Side-chain substitutions in a minibinder directed at archease

A phenylalanine projecting from a helix marked the chosen site on the target, the protein archease from Euryarchaeota. Around its ring lay hydrophobic side chains, several carboxylates and a loop containing consecutive glycines. The binder was a helical minibinder of 83 residues. All structures and binding effects described here were predicted by computation, and none was measured.

Target sequence: MKPFEYLEHTADIKFRSYGRTLEEVFSNAAKALFNSMIDLNDIDIELEEEIVVEGGDLEFLLYNWLSELFYIFDAKRMLFSEFDVNVRDKDEGYSLRGNARGEEIKEKHIFNTGIKAVTLHDIFVRSDSGDGYICQVVLDV

Starting binder sequence: MSEKERLIRKLSEKSGLPEEDVAYLMSEYLRRLESGISLYEAIDEVVEDFHERHPDVSKFTLYRVLAHDAVQKFIKRELAAAQ

A model of the two together, with the target as the first chain:
Amino acid sequence: MKPFEYLEHTADIKFRSYGRTLEEVFSNAAKALFNSMIDLNDIDIELEEEIVVEGGDLEFLLYNWLSELFYIFDAKRMLFSEFDVNVRDKDEGYSLRGNARGEEIKEKHIFNTGIKAVTLHDIFVRSDSGDGYICQVVLDV
Amino acid sequence: MSEKERLIRKLSEKSGLPEEDVAYLMSEYLRRLESGISLYEAIDEVVEDFHERHPDVSKFTLYRVLAHDAVQKFIKRELAAAQ
Repeated sequence: MKPFEYLEHTADIKFRSYGRTLEEVFSNAAKALFNSMIDLNDIDIELEEEIVVEGGDLEFLLYNWLSELFYIFDAKRMLFSEFDVNVRDKDEGYSLRGNARGEEIKEKHIFNTGIKAVTLHDIFVRSDSGDGYICQVVLDV
Repeated sequence: MSEKERLIRKLSEKSGLPEEDVAYLMSEYLRRLESGISLYEAIDEVVEDFHERHPDVSKFTLYRVLAHDAVQKFIKRELAAAQ
């Protein structure tokens, strides 16, 4: 018998985003991703990246949207604070064309949290009574 | 070269993983789906199991391989063929 034990606990970030349209909720999810790492107000607009992703359902589409943004942040050292999203139905799922606006990482940028991955854990996209949408995402830290 | 082999090569180049690791991830994902585990749970299990054995490979890389639309489309066809 041991005198004590530590329970496994992750400090993962779970957020929900809301919007009147699917495009709005996906844009707000992208804002939540970057705001989890740094204050969005500290990201100036100097450049733009175009993103095109596909998904077989809305949850995979949302995942592929956010993970491509995070990849660009990690690989190109870019931060984004403004997002335009267009989602189109396809025969076998969805496509998304997005534009992300921000700047390269600079010495002025103060990071609050390091994100290891965007995950599919507990992910959902749902209609929120009538005209609105909700999504939920878990970030691994 | 087969469609599967071309997909594995593409994902290997994109992810930086060896082709054998990409093939392994896809095989383990398919196996769990064939046993009745849901799409999202199966990805979580494969990612966690692989990362535990290979902690130098980020979970982010593993999620992106399995969630890639081409992988999902290929796996969907394989599941249908197994019926």

In the starting model, target F60 was surrounded by binder Y40 and I43 from helix 3, A67 from helix 4 and Q72 from helix 5. Binder K59, R64 and K73 formed salt bridges with target D140, E68 and E54, respectively. A script chose the substitutions, and each design was made from and compared with the best sequence so far, termed the template.

Design 1. F60V, in binder helix 4, was predicted to be unfavorable for binding. The binder's phenylalanine had rested against target S67, F70, Y71 and A117, whereas valine reached only F70 and A117. Binder R64 also lost its hydrogen bond to the target S67 side chain. Valine is short and β-branched, and its poor suitability for a helix may have mattered more than any particular lost contact. The template was kept.

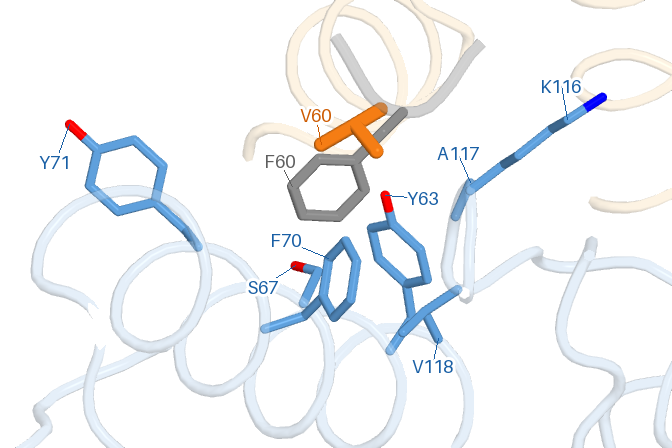
Binder F60V beside target S67, F70, Y71 and A117, with the old side chain in gray, the new one in orange and target residues in blue. These views use one predicted model apiece and draw its polar contacts as dashes; the text counts only contacts that most of the models share.

Design 2. With Y40F and A67V introduced together, the template was expected to remain by far the better binder, and it was retained. Binder Y40 had hydrogen-bonded to target D57 and lain against E59 and F60. Binder A67 had fitted against target F60 and Y63, with a backbone hydrogen bond to target N64. The variant could not be placed reliably on the target. Removal of the tyrosine hydroxyl and crowding by valine were both plausible causes, but they were not separated.

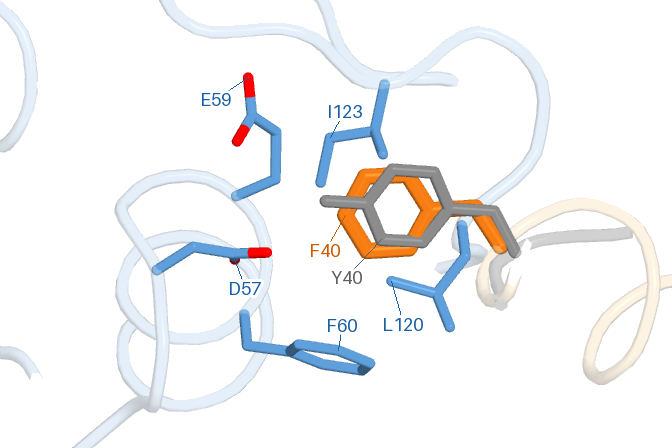
Binder Y40F near target D57, E59 and F60.

Design 3. Swapped into the template, F60M did not appreciably alter predicted binding. Methionine preserved the contacts with target F70, Y71 and A117 and gave up that with S67. A flexible, unbranched side chain could apparently stand in for the aromatic ring, but the substitution was not adopted.

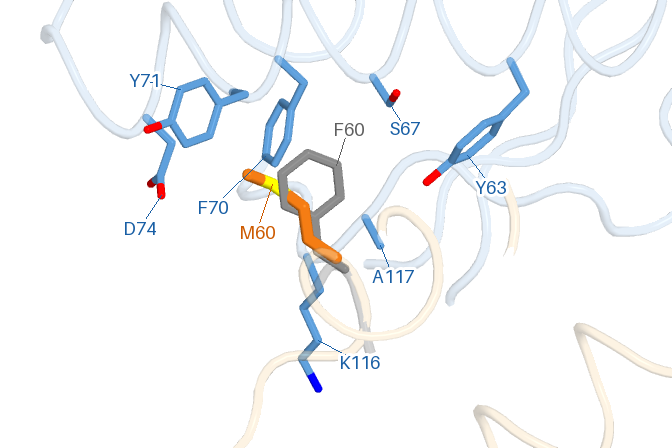
Binder F60M among target S67, F70, Y71 and A117.

Design 4. The computed outcome of K59S with R64N, both in helix 4, was a large loss of target engagement. Binder K59 had paired with target D140, while binder R64 had paired with target E68, hydrogen-bonded to S67 and leaned on Y71. No dependable arrangement of the new complex emerged. Short, neutral side chains probably could not replace the long cationic ones on this acidic surface, although the share of each substitution was unknown. Both were discarded.

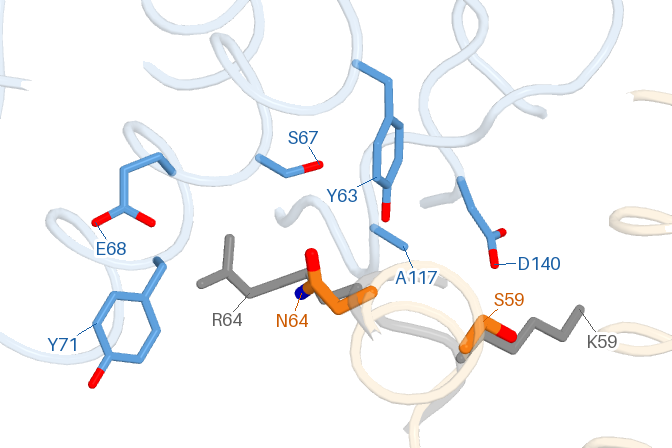
Binder R64N and K59S with target S67, E68, Y71 and D140.

Design 5. Carrying D69S in binder helix 5, the modelled complex appeared about as stable as that of the template. The aspartate had sat against the like-charged target E54, and serine kept this contact without the charge. Relief of the repulsion alone therefore seemed to offer little, and the template stood.

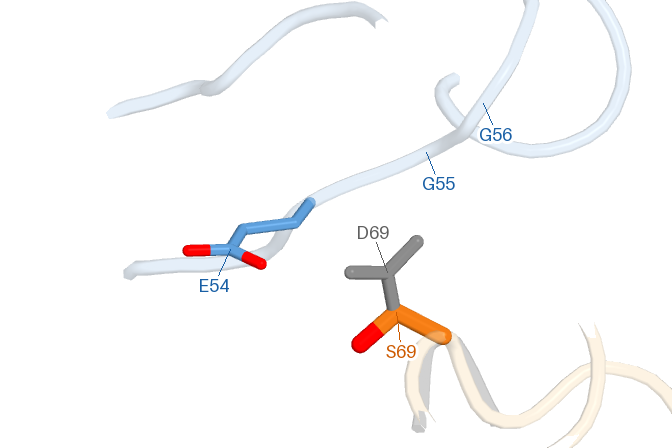
Binder D69S next to target E54, G55 and G56.

Design 6. L39V, in binder helix 3, was neutral for predicted binding. Leucine had only grazed target F60, whereas valine settled against the ring. This closer hydrophobic contact brought no evident advantage, and leucine was retained.

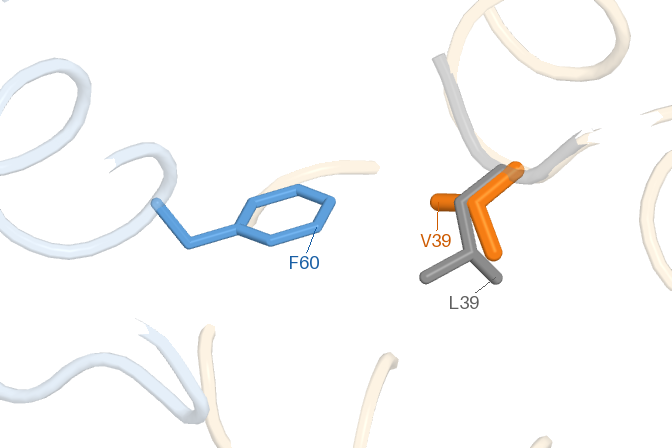
Binder L39V beside target F60.

Design 7. With Y63E in binder helix 4, the template was expected to be roughly matched as a binder. The binder's tyrosine had contacted target Y63, T119 and L120. Glutamate lost T119 but kept the others and accepted a hydrogen bond from target Y63. Elsewhere, binder Y40 parted from target E59, and binder D44 from target H121. The new bond may have offset these losses. The template was unchanged.

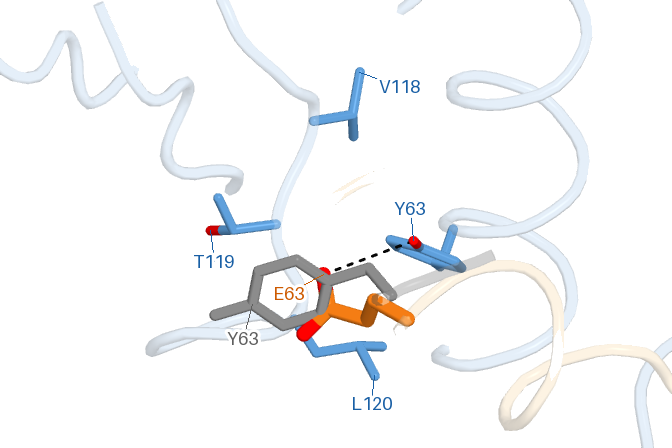
Binder Y63E near target Y63, T119 and L120.

Design 8. Placed in the template, Y29H and L39M left computed binding essentially as it was. Binder Y29, in helix 2, and L39 had each made only glancing contact with target F60. Histidine formed no persistent contact with the target, while methionine lay against the ring. As in design 6, added packing from position 39 seemed to count for little, and neither substitution was kept.

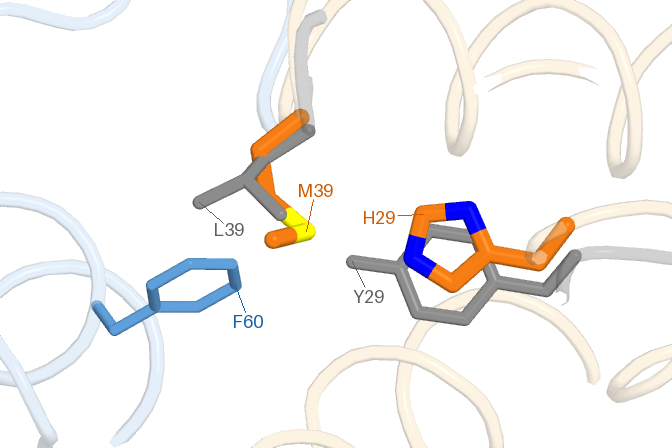
Binder L39M and Y29H with target F60.

Design 9. The predicted outcome of D69Y for engagement of the target was an improvement. Where aspartate had met only target E54, tyrosine extended across E54, G55 and G56, although binder K73 lost its salt bridge to target E54. Glycines leave the backbone accessible to a flat ring. Since serine had removed the charge without benefit, the added packing was the likelier source of the gain. This design became the template.

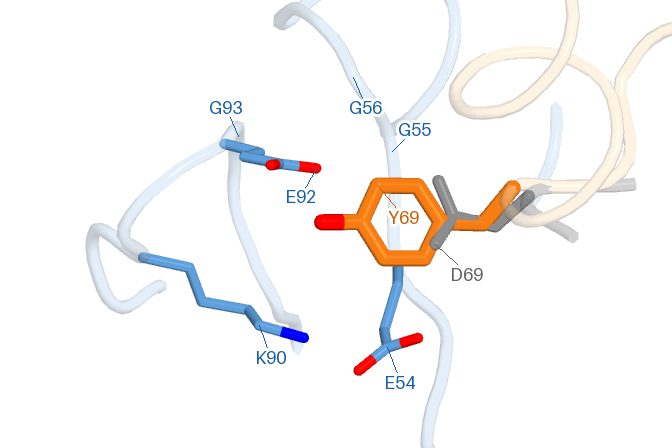
Binder D69Y alongside target E54, G55, G56 and E92.

Design 10. Carrying Y40K and K73R, the modelled complex appeared far less stable than that of the template. In the template, binder Y40 hydrogen-bonded to target D57 and E59 and contacted F60 and I123, while binder K73, in helix 5, merely brushed target E92. The variant's position on the target was too uncertain for contacts to explain the loss or assign it to either substitution. The pair was dropped.

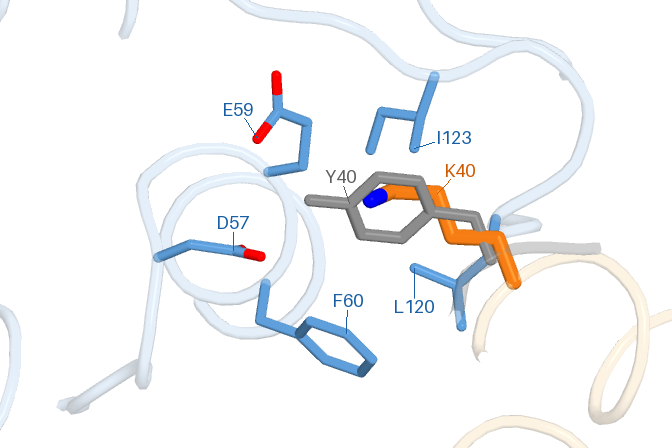
Binder Y40K near target D57, E59, F60 and I123.

Design 11. Y40K combined with D44N, both in helix 3, was predicted to be favorable for binding. Lysine replaced the tyrosine's hydrogen bonds with a salt bridge to target D57 and ran along target E59, F60 and L120. Binder D44 had hydrogen-bonded to the target H121 side chain, whereas asparagine bonded to the backbone of target L120 and H121 and contacted both residues. New hydrogen bonds also joined binder E48 to target H121 and binder Q72 to the backbone of target G56. A cation suits the neighboring carboxylates, and an amide can donate hydrogen bonds that a carboxylate cannot. Neither substitution was tested alone, however, and the contrast with design 10 suggested that the partner of Y40K mattered. Both entered the template alongside D69Y.

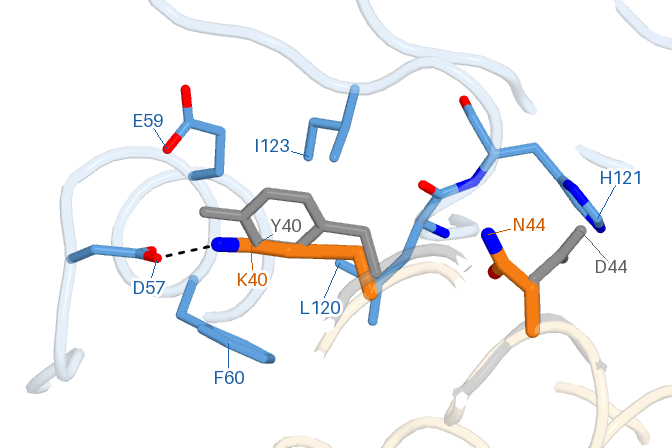
Binder Y40K and D44N with target D57, E59, F60, L120 and H121.

Design 12. Once F60Q was introduced into the binder, the template was expected to be outperformed. Glutamine kept the contacts with target F70 and A117 and relinquished S67 and Y71. The contacts did not explain the gain, because valine had touched the same residues in design 1, on an earlier template. Glutamine is more compatible with a helix than valine and more easily hydrated than phenylalanine, which may have helped. F60Q was carried forward.

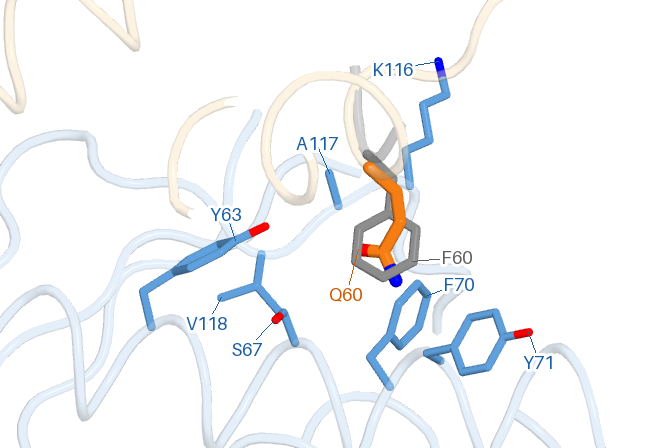
Binder F60Q beside target S67, F70, Y71 and A117.

Design 13. Swapped into the template, K40F severely impaired predicted binding. Phenylalanine maintained contact with target E59, F60 and L120 and added I123, but the salt bridge to target D57 disappeared, as did the hydrogen bond from binder Q72 to target G56. Extra hydrophobic surface apparently could not compensate for leaving D57 without a polar partner. Lysine was retained.

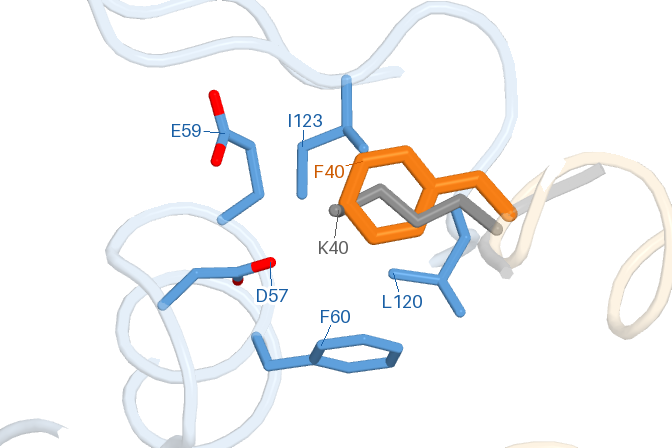
Binder K40F among target D57, E59, F60, L120 and I123.

Design 14. For Q72K, in binder helix 5, the computed outcome was a large loss of target engagement. Glutamine had hydrogen-bonded to the backbone of target G56 and rested on target F60, whereas lysine simply touched G56. Hydrogen bonds from binder N44 to target L120 and from binder A67 to target N64 were also lost, although binder Y69 gained one to the backbone of target E92. The position seemed to depend on the fit of the amide, for which positive charge was no substitute even near acidic residues. The template was kept.

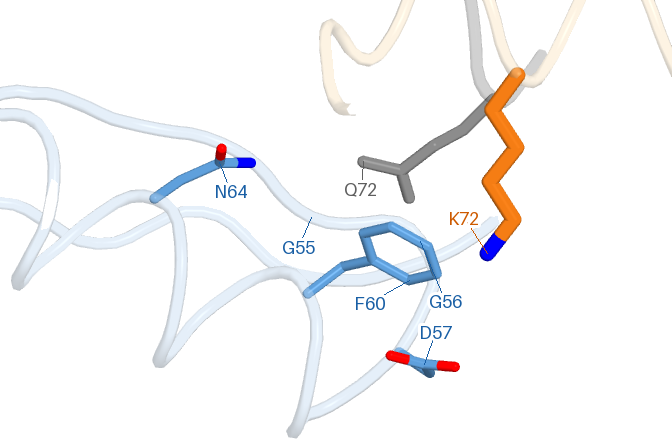
Binder Q72K near target G56, D57, F60 and N64.

Design 15. With K40R and Y69E, the modelled complex appeared less stable than that of the template. Arginine reproduced the contacts of lysine, including the salt bridge to target D57. Glutamate gave up the tyrosine's contacts with target G55 and G56 and returned a negative charge to the vicinity of target E54. Binder A67 and Q72 lost their hydrogen bonds to target N64 and G56, respectively. The contacts pointed toward Y69E, but a cost from the bulkier arginine could not be excluded. Neither was adopted.

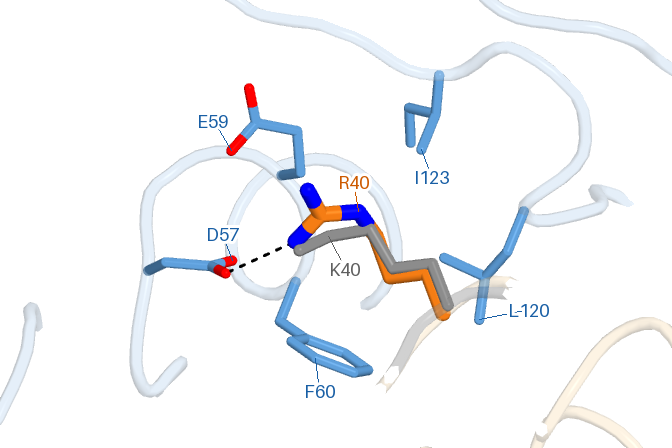
Binder K40R next to target D57, E59, F60 and L120.

Design 16. K40V was predicted to be strongly unfavorable for binding. Valine still touched target F60 and L120 but lost both the contact with E59 and the salt bridge to D57. Taken with design 13, this suggested that a nonpolar side chain, whether small or large, was insufficient here. The template was unchanged.

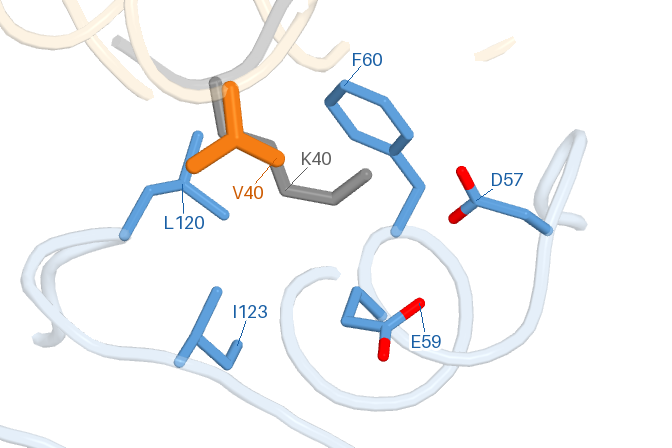
Binder K40V beside target D57, E59, F60 and L120.

Design 17. With Q60H and Y63E introduced, the template was expected to remain much the better binder. Histidine left target F70, stayed against A117 and formed a hydrogen bond to D140. Glutamate again hydrogen-bonded to target Y63 and lost T119. Binder N44 lost its hold on target L120 and its packing against H121. Y63E alone had been neutral in design 7, which cast suspicion on histidine, but that template had lacked N44, and glutamate may have been more disruptive in its presence. Both substitutions were discarded.

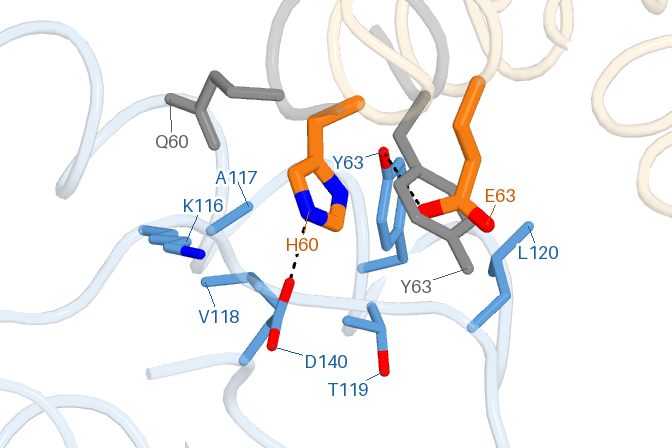
Binder Q60H and Y63E with target Y63, A117, T119, L120 and D140.

The best sequence overall was design 12, which carried Y40K, D44N, F60Q and D69Y. It was predicted to bind far better than the starting binder, and its interface was modelled with confidence.

Final binder sequence: MSEKERLIRKLSEKSGLPEEDVAYLMSEYLRRLESGISLKEAINEVVEDFHERHPDVSKQTLYRVLAHYAVQKFIKRELAAAQ

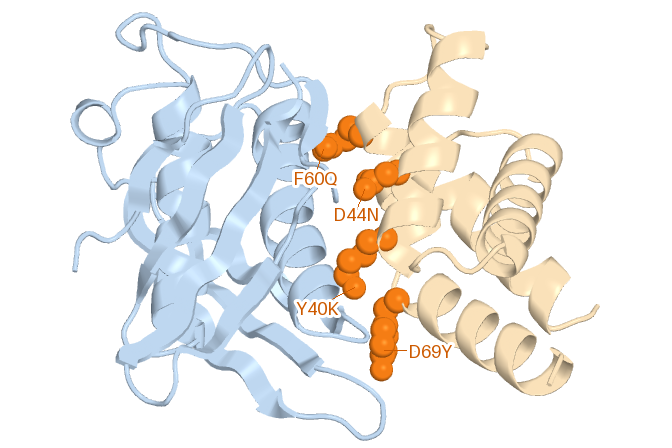
The whole final complex, with the target in pale blue, the binder in pale orange and the side chains that differ from the start as orange spheres.

Overall, the predictions favored a binder that enclosed target F60 and supplied polar partners around it. Binder L39, K40, I43, A67 and Q72 formed the enclosure, and binder Y63 covered the adjacent target Y63, T119 and L120. Binder position 40 called for a side chain able to bond with target D57, best met by lysine in combination with an asparagine at 44 that engaged the backbone of target L120 and H121. At the target's glycine pair, the preferred binder residues were an aromatic tyrosine at 69 and a hydrogen-bonding glutamine at 72. In binder helix 4, the models favored glutamine at 60 and long cationic side chains at 59 and 64, opposite target D140 and E68. Binder position 39 tolerated other aliphatic residues.

The predictions argued against nonpolar residues at binder position 40, valine at 60 and lysine at 72. They also disfavored Y40F with A67V, K59S with R64N, Y40K with K73R, K40R with Y69E, and Q60H with Y63E, although those penalties applied to the pairs and could not be assigned to a single substitution.